# Nanobody side chains at the edge of RutC

The site on aminoacrylate peracid reductase RutC, from Pseudomonadota, posed a problem of mixed chemistry. Greasy side chains lay among glutamates and arginines across strands, a loop and a helix, and covering the former risked stripping water from the latter.

Target sequence: MNAITRIESNPKLSRAVVHNGVAWFSGIVATDWSEDIAGQTRQVLARLDELLEGVGSNRSRILSAQIWMKDMVADFDRINEVWSQWFTPGETPARATSQVTFDEADIRLELIVVAAVKA

Starting nanobody: QVQLVESGGGLVQAGDSLRVSCAGSGFIGLPLYMGWFRQAPGKEREFVASIGVFGVEKYADSVRGRFTISRDNAESMMYLQMNSLKPEDTAVYYCAATGFGGGSYLTPEGYAYWGQGTQVTVSS

In silico complex, binder last:
Amino acid sequence: MNAITRIESNPKLSRAVVHNGVAWFSGIVATDWSEDIAGQTRQVLARLDELLEGVGSNRSRILSAQIWMKDMVADFDRINEVWSQWFTPGETPARATSQVTFDEADIRLELIVVAAVKA
Amino acid sequence: QVQLVESGGGLVQAGDSLRVSCAGSGFIGLPLYMGWFRQAPGKEREFVASIGVFGVEKYADSVRGRFTISRDNAESMMYLQMNSLKPEDTAVYYCAATGFGGGSYLTPEGYAYWGQGTQVTVSS
């Protein structure tokens, strides 16, 4: 029976769940929502690096990413500029991007990641 | 309630070794990071070492090569093996663990739970 490891849990969710060499992370938003899309994306990616390192992963081991955005028309080109520069060439994940409604008006993105963890 | 309790502090001579332990209880899930910080009299609490849930280690430059952090998730324990101790290592040593919320694991602000500390004194 393969163990499921739950990390930083509360009654509603876990920050991360690890099973069979794969980590599923809860959604990541910026902590300072006063910044524009580029600033919020940099905050989210910095936090993602810390989460990945904590489970023994890194940005080149991300398998899939979903980017949920407040305003794709306004922000899509700028988020892609920050996003693409963050990766090593050739090591980008599978990705989907959608426009969504957030319960907090100033949030501009939420990132959902699945990554491989070292065996 | 999450609780962290340090033990193993004491008085030793320069060049000696000492192992401090941190016993944790009350976690719903595992902390992403656990870490050791220390505070000398009149100084701010400073980072010593951290360890991720699956064993990735980080060390302050002042202790790298002399200190080894380890973690036992099954027993909810964390340890700091301190070798080649120097008088400047004298401090209260605190264990810490991350919780839901986040922050940098290299600073005190990244940790939600703290022990009460254990004194380590290194005489010359």

All structures and binding effects here were computed and would need experimental confirmation. Numbering ran sequentially along each chain, without an antibody scheme. Each round made changes to the binder and compared the result with the best design so far, the incumbent.

## Round 1

Looked at L30I + G52N + Y105F. Predicted call: much weaker binding. No reliable pose emerged. Binder L30 in CDR1 had paired its backbone with target R6 and E8, and Y105 in CDR3 had hydrogen-bonded to target E53, which phenylalanine's ring could not do.

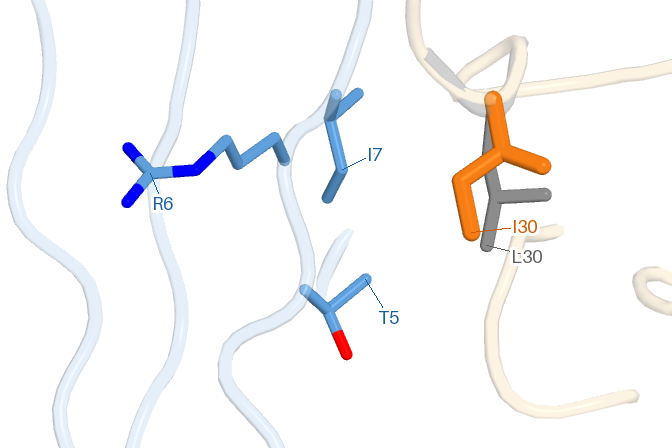
L30I near target T5, R6 and I7, with the old side chain gray, the new one orange and target residues blue. Throughout, dashed lines are the polar contacts of just the one model drawn; the text follows the consensus of the predictions, so the two can differ.

## Round 2

Y33R + F54N + G101S was a large predicted loss for binding. Binder F54 in CDR2 had covered target T5, V18, V55 and V117; polar asparagine kept only V55 of these. Arginine at 33 lost tyrosine's hydrogen bonds to the backbone of target E50 and G54.

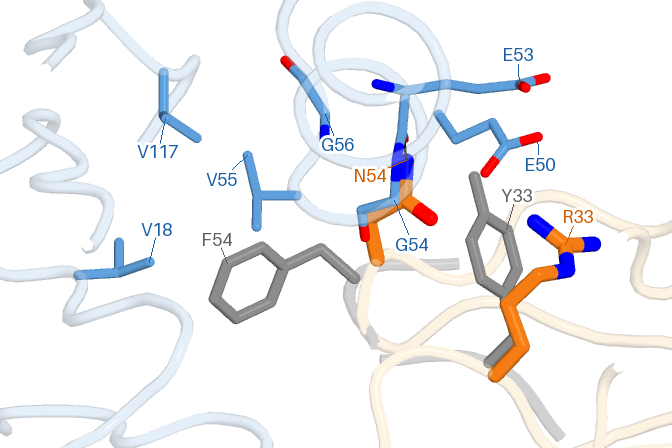
F54N and Y33R with target V18, E50, E53, G54, V55 and V117.

## Round 3

In this binder, G29P + F54S + G99L severely impaired predicted binding. The complex could not be placed with confidence. Serine was probably too small and polar for the target's valine patch, though both lost glycines, near target E8, may also have mattered.

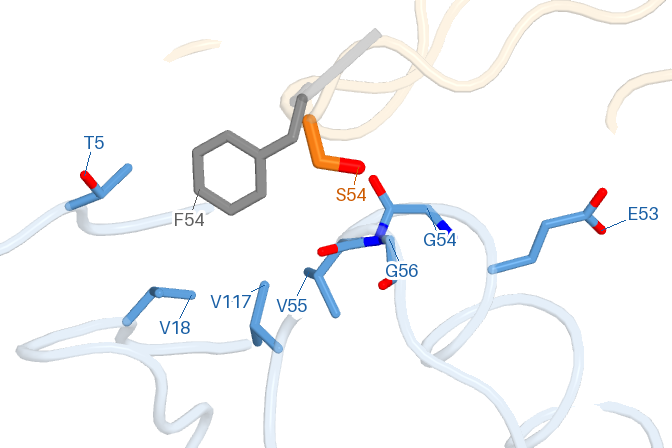
F54S, overlaid on the earlier pose, with target T5, V18, V55 and V117.

## Round 4

Modeling suggested that G29F + Y33P + F54M greatly loosened binding versus the incumbent. The pose was again uncertain. Methionine kept position 54 greasy, but both aromatic rings were gone, and proline could not reproduce binder Y33's side-chain hydrogen bonds.

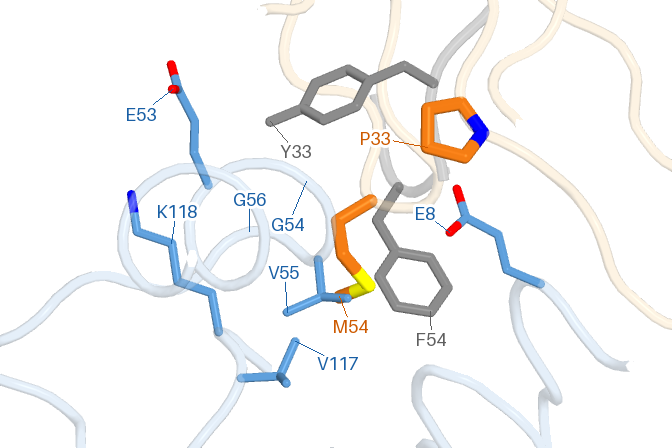
F54M and Y33P, overlaid on the earlier pose, near target E8, G54, V55 and V117.

## Round 5

For F54I + T98H + G103Y, computed binding was weaker than the incumbent's. Binder H98 retained the hydrogen bond to target E8, and Y103 added one to R15. However, isoleucine fell short of target T5, V18 and V117, and binder Y33 and V53 lost their bonds to the helix, possibly outweighing that addition.

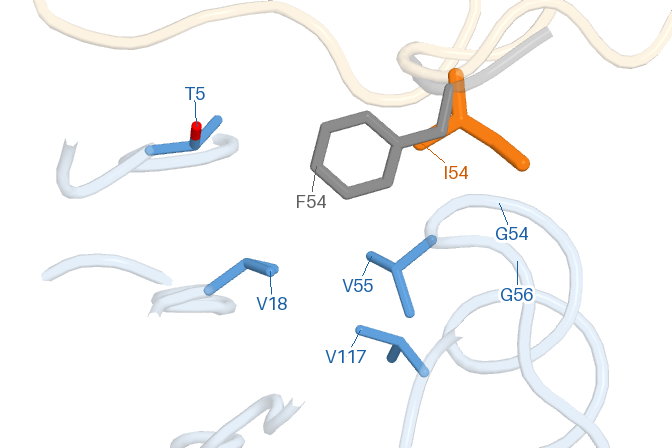
F54I with target T5, V18, V55 and V117.

## Round 6

There was reason to expect weaker binding from I28P + G99T + Y105K. Binder P28 still touched target S9, T99 only grazed E8, and K105 turned a hydrogen bond with E53 into a salt bridge. These contacts did not explain the decline.

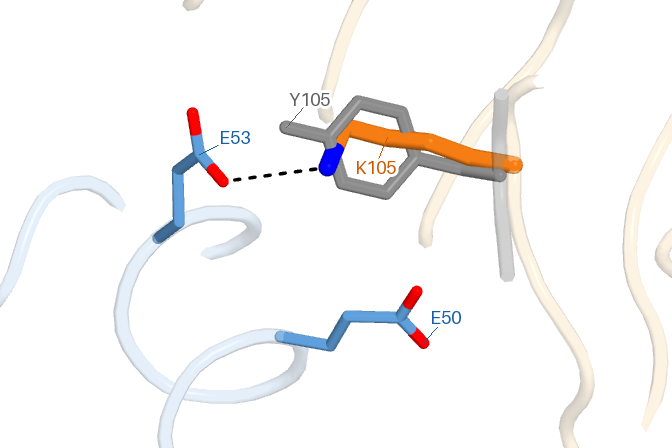
Y105K beside target E50 and E53.

## Round 7

Tried L30F + L32R + G101S. The prediction: sharply reduced binding. No trustworthy pose remained. Binder L32 had nestled against target I7, L51 and G54, a nonpolar spot where burying arginine's charge would probably be costly.

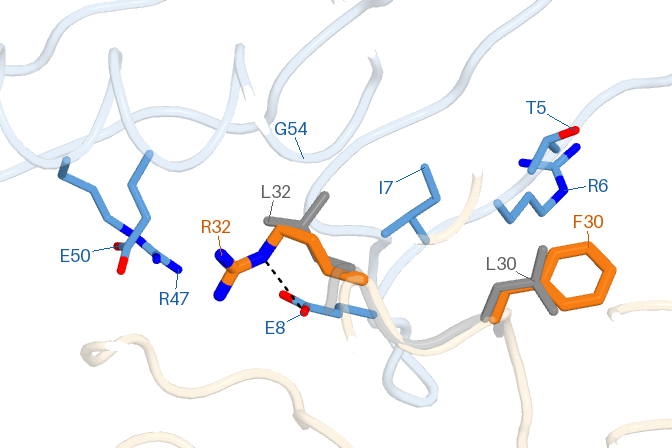
L32R and L30F near target R6, I7, E8 and G54.

## Round 8

K58R + F100W + G102P was a predicted gain for binding. Binder R58 preserved the salt bridge to target E53. W100 still lay against target L13 and R15 but added a hydrogen bond to the E8 backbone, as an indole NH can, and P102 met T31. Nearby, binder G99, G103 and S104 gained bonds to target R15, R47 and E50, respectively, suggesting a better-seated CDR3. All three changes were carried forward.

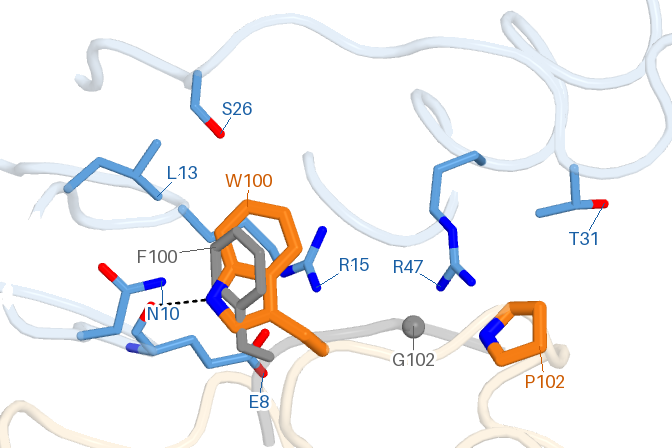
F100W and G102P with target E8, L13, R15 and T31.

## Round 9

Introducing G29T + L30P + P102G improved predicted binding. Where glycine had only skimmed the target, binder T29 rested on R6 and S9 and hydrogen-bonded to S9 and the E8 and S9 backbone. P30, lacking an amide hydrogen, kept the backbone bond to target E8 but lost that to R6. Position 102 reverted to glycine, largely releasing target T31. Threonine's bonds plausibly helped, though no change was isolated. This became the incumbent.

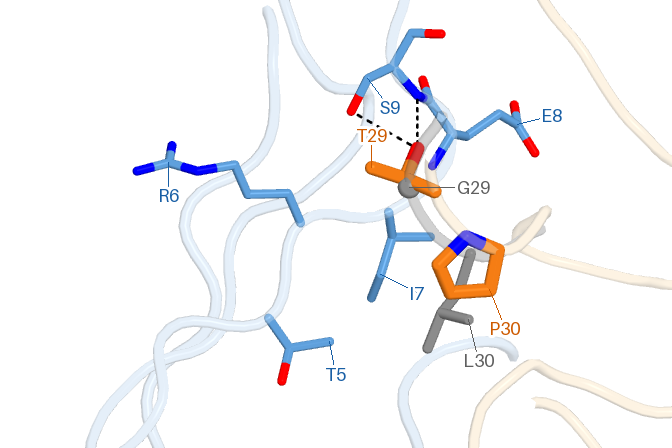
G29T and L30P along target R6, I7, E8 and S9.

## Round 10

The model indicated that L32Y + G52L + R58Y loosened binding considerably. Binder Y32 reached further, to target R15 and A16, but Y58 reduced the E53 salt bridge to a hydrogen bond. L52 pressed against target G54 while binder Y33 and V53 lost their bonds to it, perhaps through crowding.

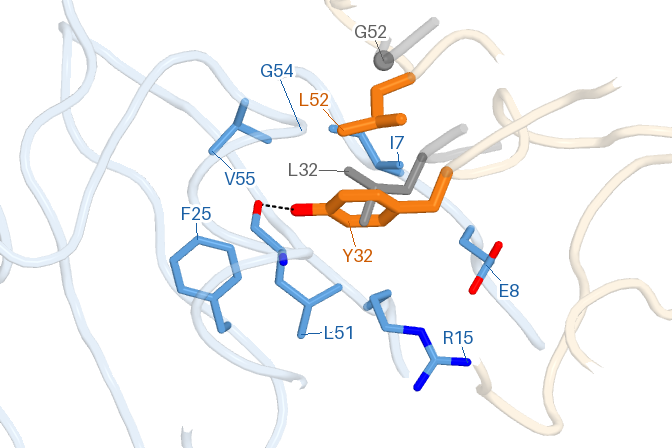
L32Y and G52L with target I7, R15, L51 and G54.

## Round 11

Next was P31R + G99L + W100T, whose predicted binding fell far below the incumbent's. Its pose was unresolved. Binder G99 had offered a backbone bond to target R15, leaving perhaps little room for leucine, and threonine lacked W100's broad surface against target N10, L13, S14 and R15.

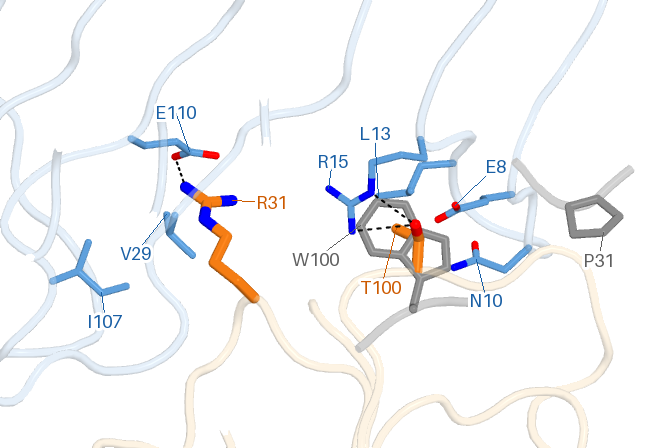
W100T and P31R near target E8, N10, L13 and R15.

## Round 12

V53S + T98K + S104H was expected to make binding much weaker. Binder S53 added a hydrogen bond to the target G54 backbone, but the bonds from T98 to target E8 and S104 to E50 disappeared. Short hydroxyl side chains may have fitted these carboxylates better than the longer replacements.

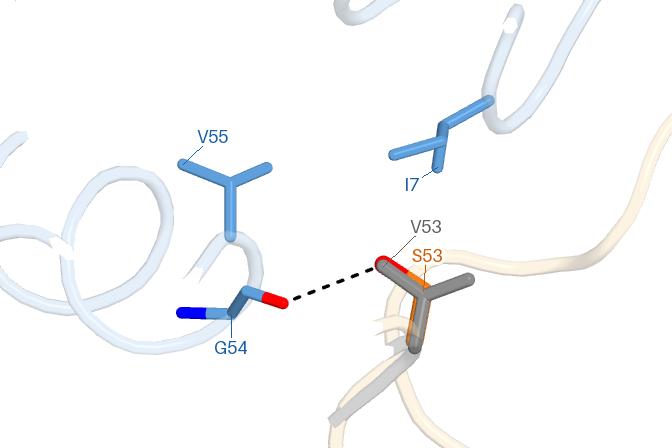
V53S beside target I7, G54 and V55.

## Round 13

Examined Y33R + R58K + Y105R. Predicted verdict: a steep drop in binding. Binder K58 kept the salt bridge to target E53, but R33 only brushed the helix, and R105 found no lasting partner where tyrosine had covered target R47, E50 and L51. Added positive charge apparently could not replace the rings' fit.

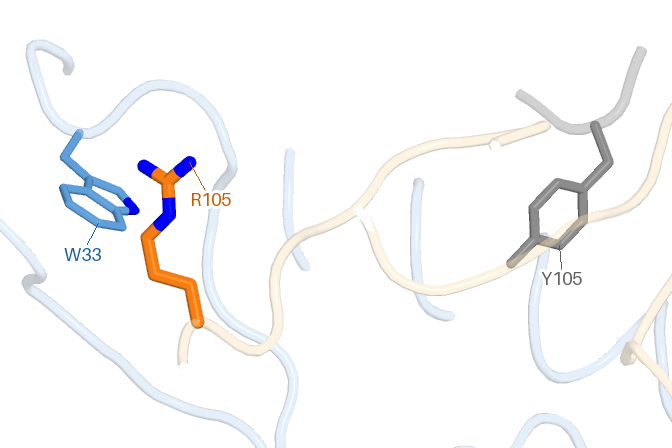
Y105R near target W33, with the old binder overlaid on the new pose.

## Round 14

P31D + G101R + S104F was a heavy computed loss for binding. No dependable pose was found. Aspartate near target E8, and arginine where binder G101 had bonded to target R47, both risked like-charge repulsion. Phenylalanine also removed the hydroxyl that had engaged target E50.

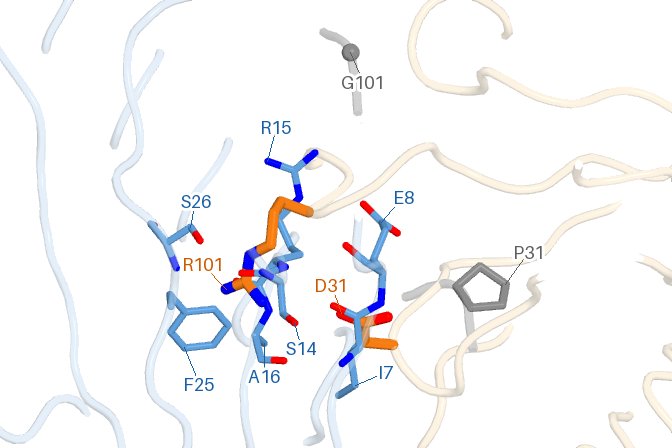
G101R and P31D, overlaid on the earlier pose, near target I7, E8 and R15.

## Round 15

Once introduced, L32F + Y33F + W100E strengthened predicted binding. Binder F32 kept leucine's contacts and extended to target E8, R15, A16, F25 and V55, apparently filling the hollow between strands and helix. F33 stayed against target E50 and G54 without tyrosine's hydrogen bonds. E100 traded tryptophan's broad contact for a hydrogen bond to target N10, while binder I28 settled on target S9, N10 and P11. The trio was kept, with individual contributions unresolved.

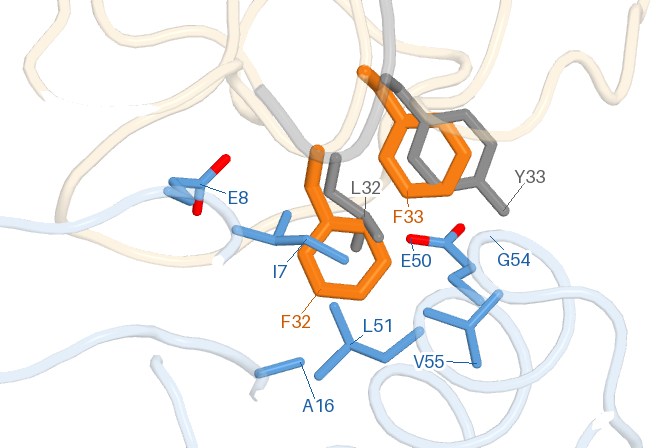
L32F and Y33F with target I7, A16, E50, L51, G54 and V55.

## Round 16

Modeling pointed to far looser binding with I28Y + F32W + V53N. No convincing pose survived. Tryptophan may have overfilled the space around binder F32, and asparagine put a polar group where valine had met target I7.

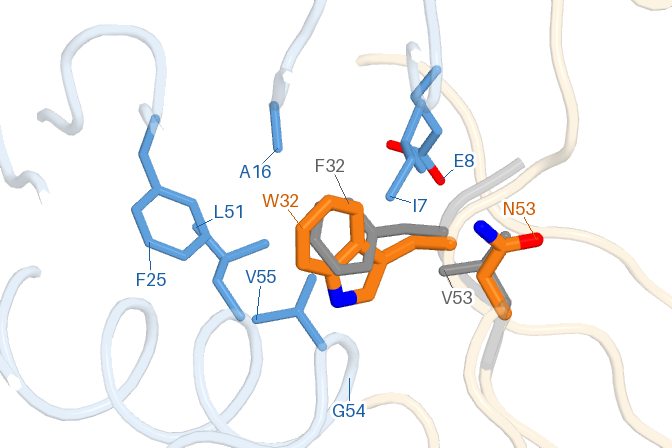
F32W and V53N with target I7, A16, F25, L51 and V55.

## Round 17

For the P31K + F54L + S104N variant, predicted binding was much weaker than the incumbent's. Its placement was uncertain. Leucine may not have matched binder F54's spread over target T5, I7, V18 and V55, but losing P31's rigidity or S104's bond to target E50 could also have contributed.

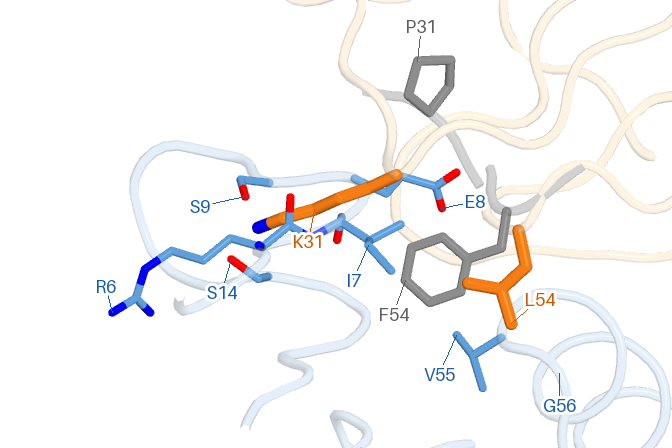
F54L and P31K, overlaid on the earlier pose, near target I7, E8 and V55.

## Round 18

There were grounds to expect much weaker binding from F54Y + R58Y + Y105E. Binder Y54 lost target T5, I7 and V18, perhaps because its hydroxyl suited that patch poorly. Y58 gave up the salt bridge to target E53, and E105 placed a negative charge beside target E50.

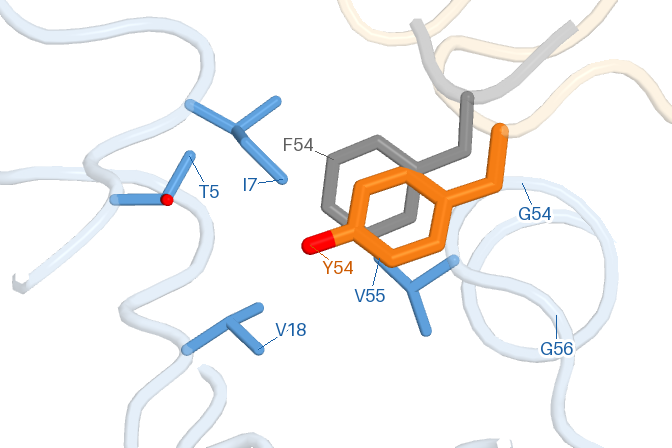
F54Y with target T5, I7, V18 and V55.

## What the predictions favored

The best design came from round 15, and its predicted binding far exceeded that of the start, with a confidently modeled interface. It carried G29T + L30P + L32F + Y33F + K58R + F100E.

Final sequence: QVQLVESGGGLVQAGDSLRVSCAGSGFITPPFFMGWFRQAPGKEREFVASIGVFGVERYADSVRGRFTISRDNAESMMYLQMNSLKPEDTAVYYCAATGEGGGSYLTPEGYAYWGQGTQVTVSS

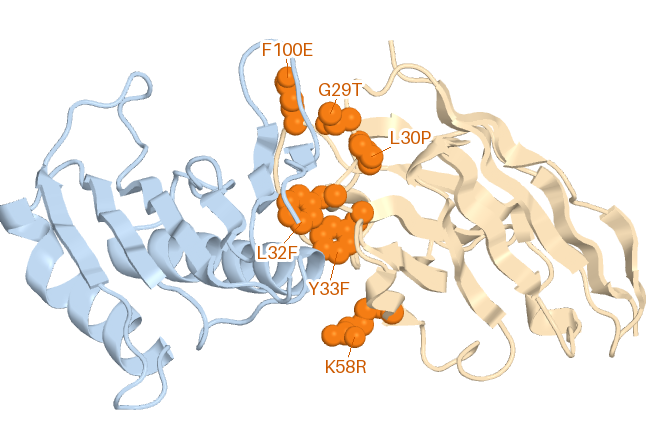
The final complex, with the target pale blue, the binder pale orange and side chains differing from the start as orange spheres.

Because changes always came in groups, preferences at single positions remained inferences. The predictions favored a nonpolar center: binder F32 among target I7, A16, F25, L51 and V55; F54 over T5, I7, V18 and V55; an aromatic ring at 33 against E50 and G54; and V53 beside I7. Every variant that replaced F54 fared worse, even with another hydrophobic residue.

Around that center, they favored well-placed polar partners: binder T29 and the P30 backbone along target R6 to S9, T98 at E8, E100 at N10, S104 at E50, and both R58 and Y105 at E53. Binder I28 covered the target's S9 to P11 loop, and glycine at 99 let the backbone approach target R15.

The predictions argued against charge at binder positions 31, 32, 33 and 105, larger rings than phenylalanine at 32, side chains at 52 or 99, and giving up the salt bridge from 58 to target E53.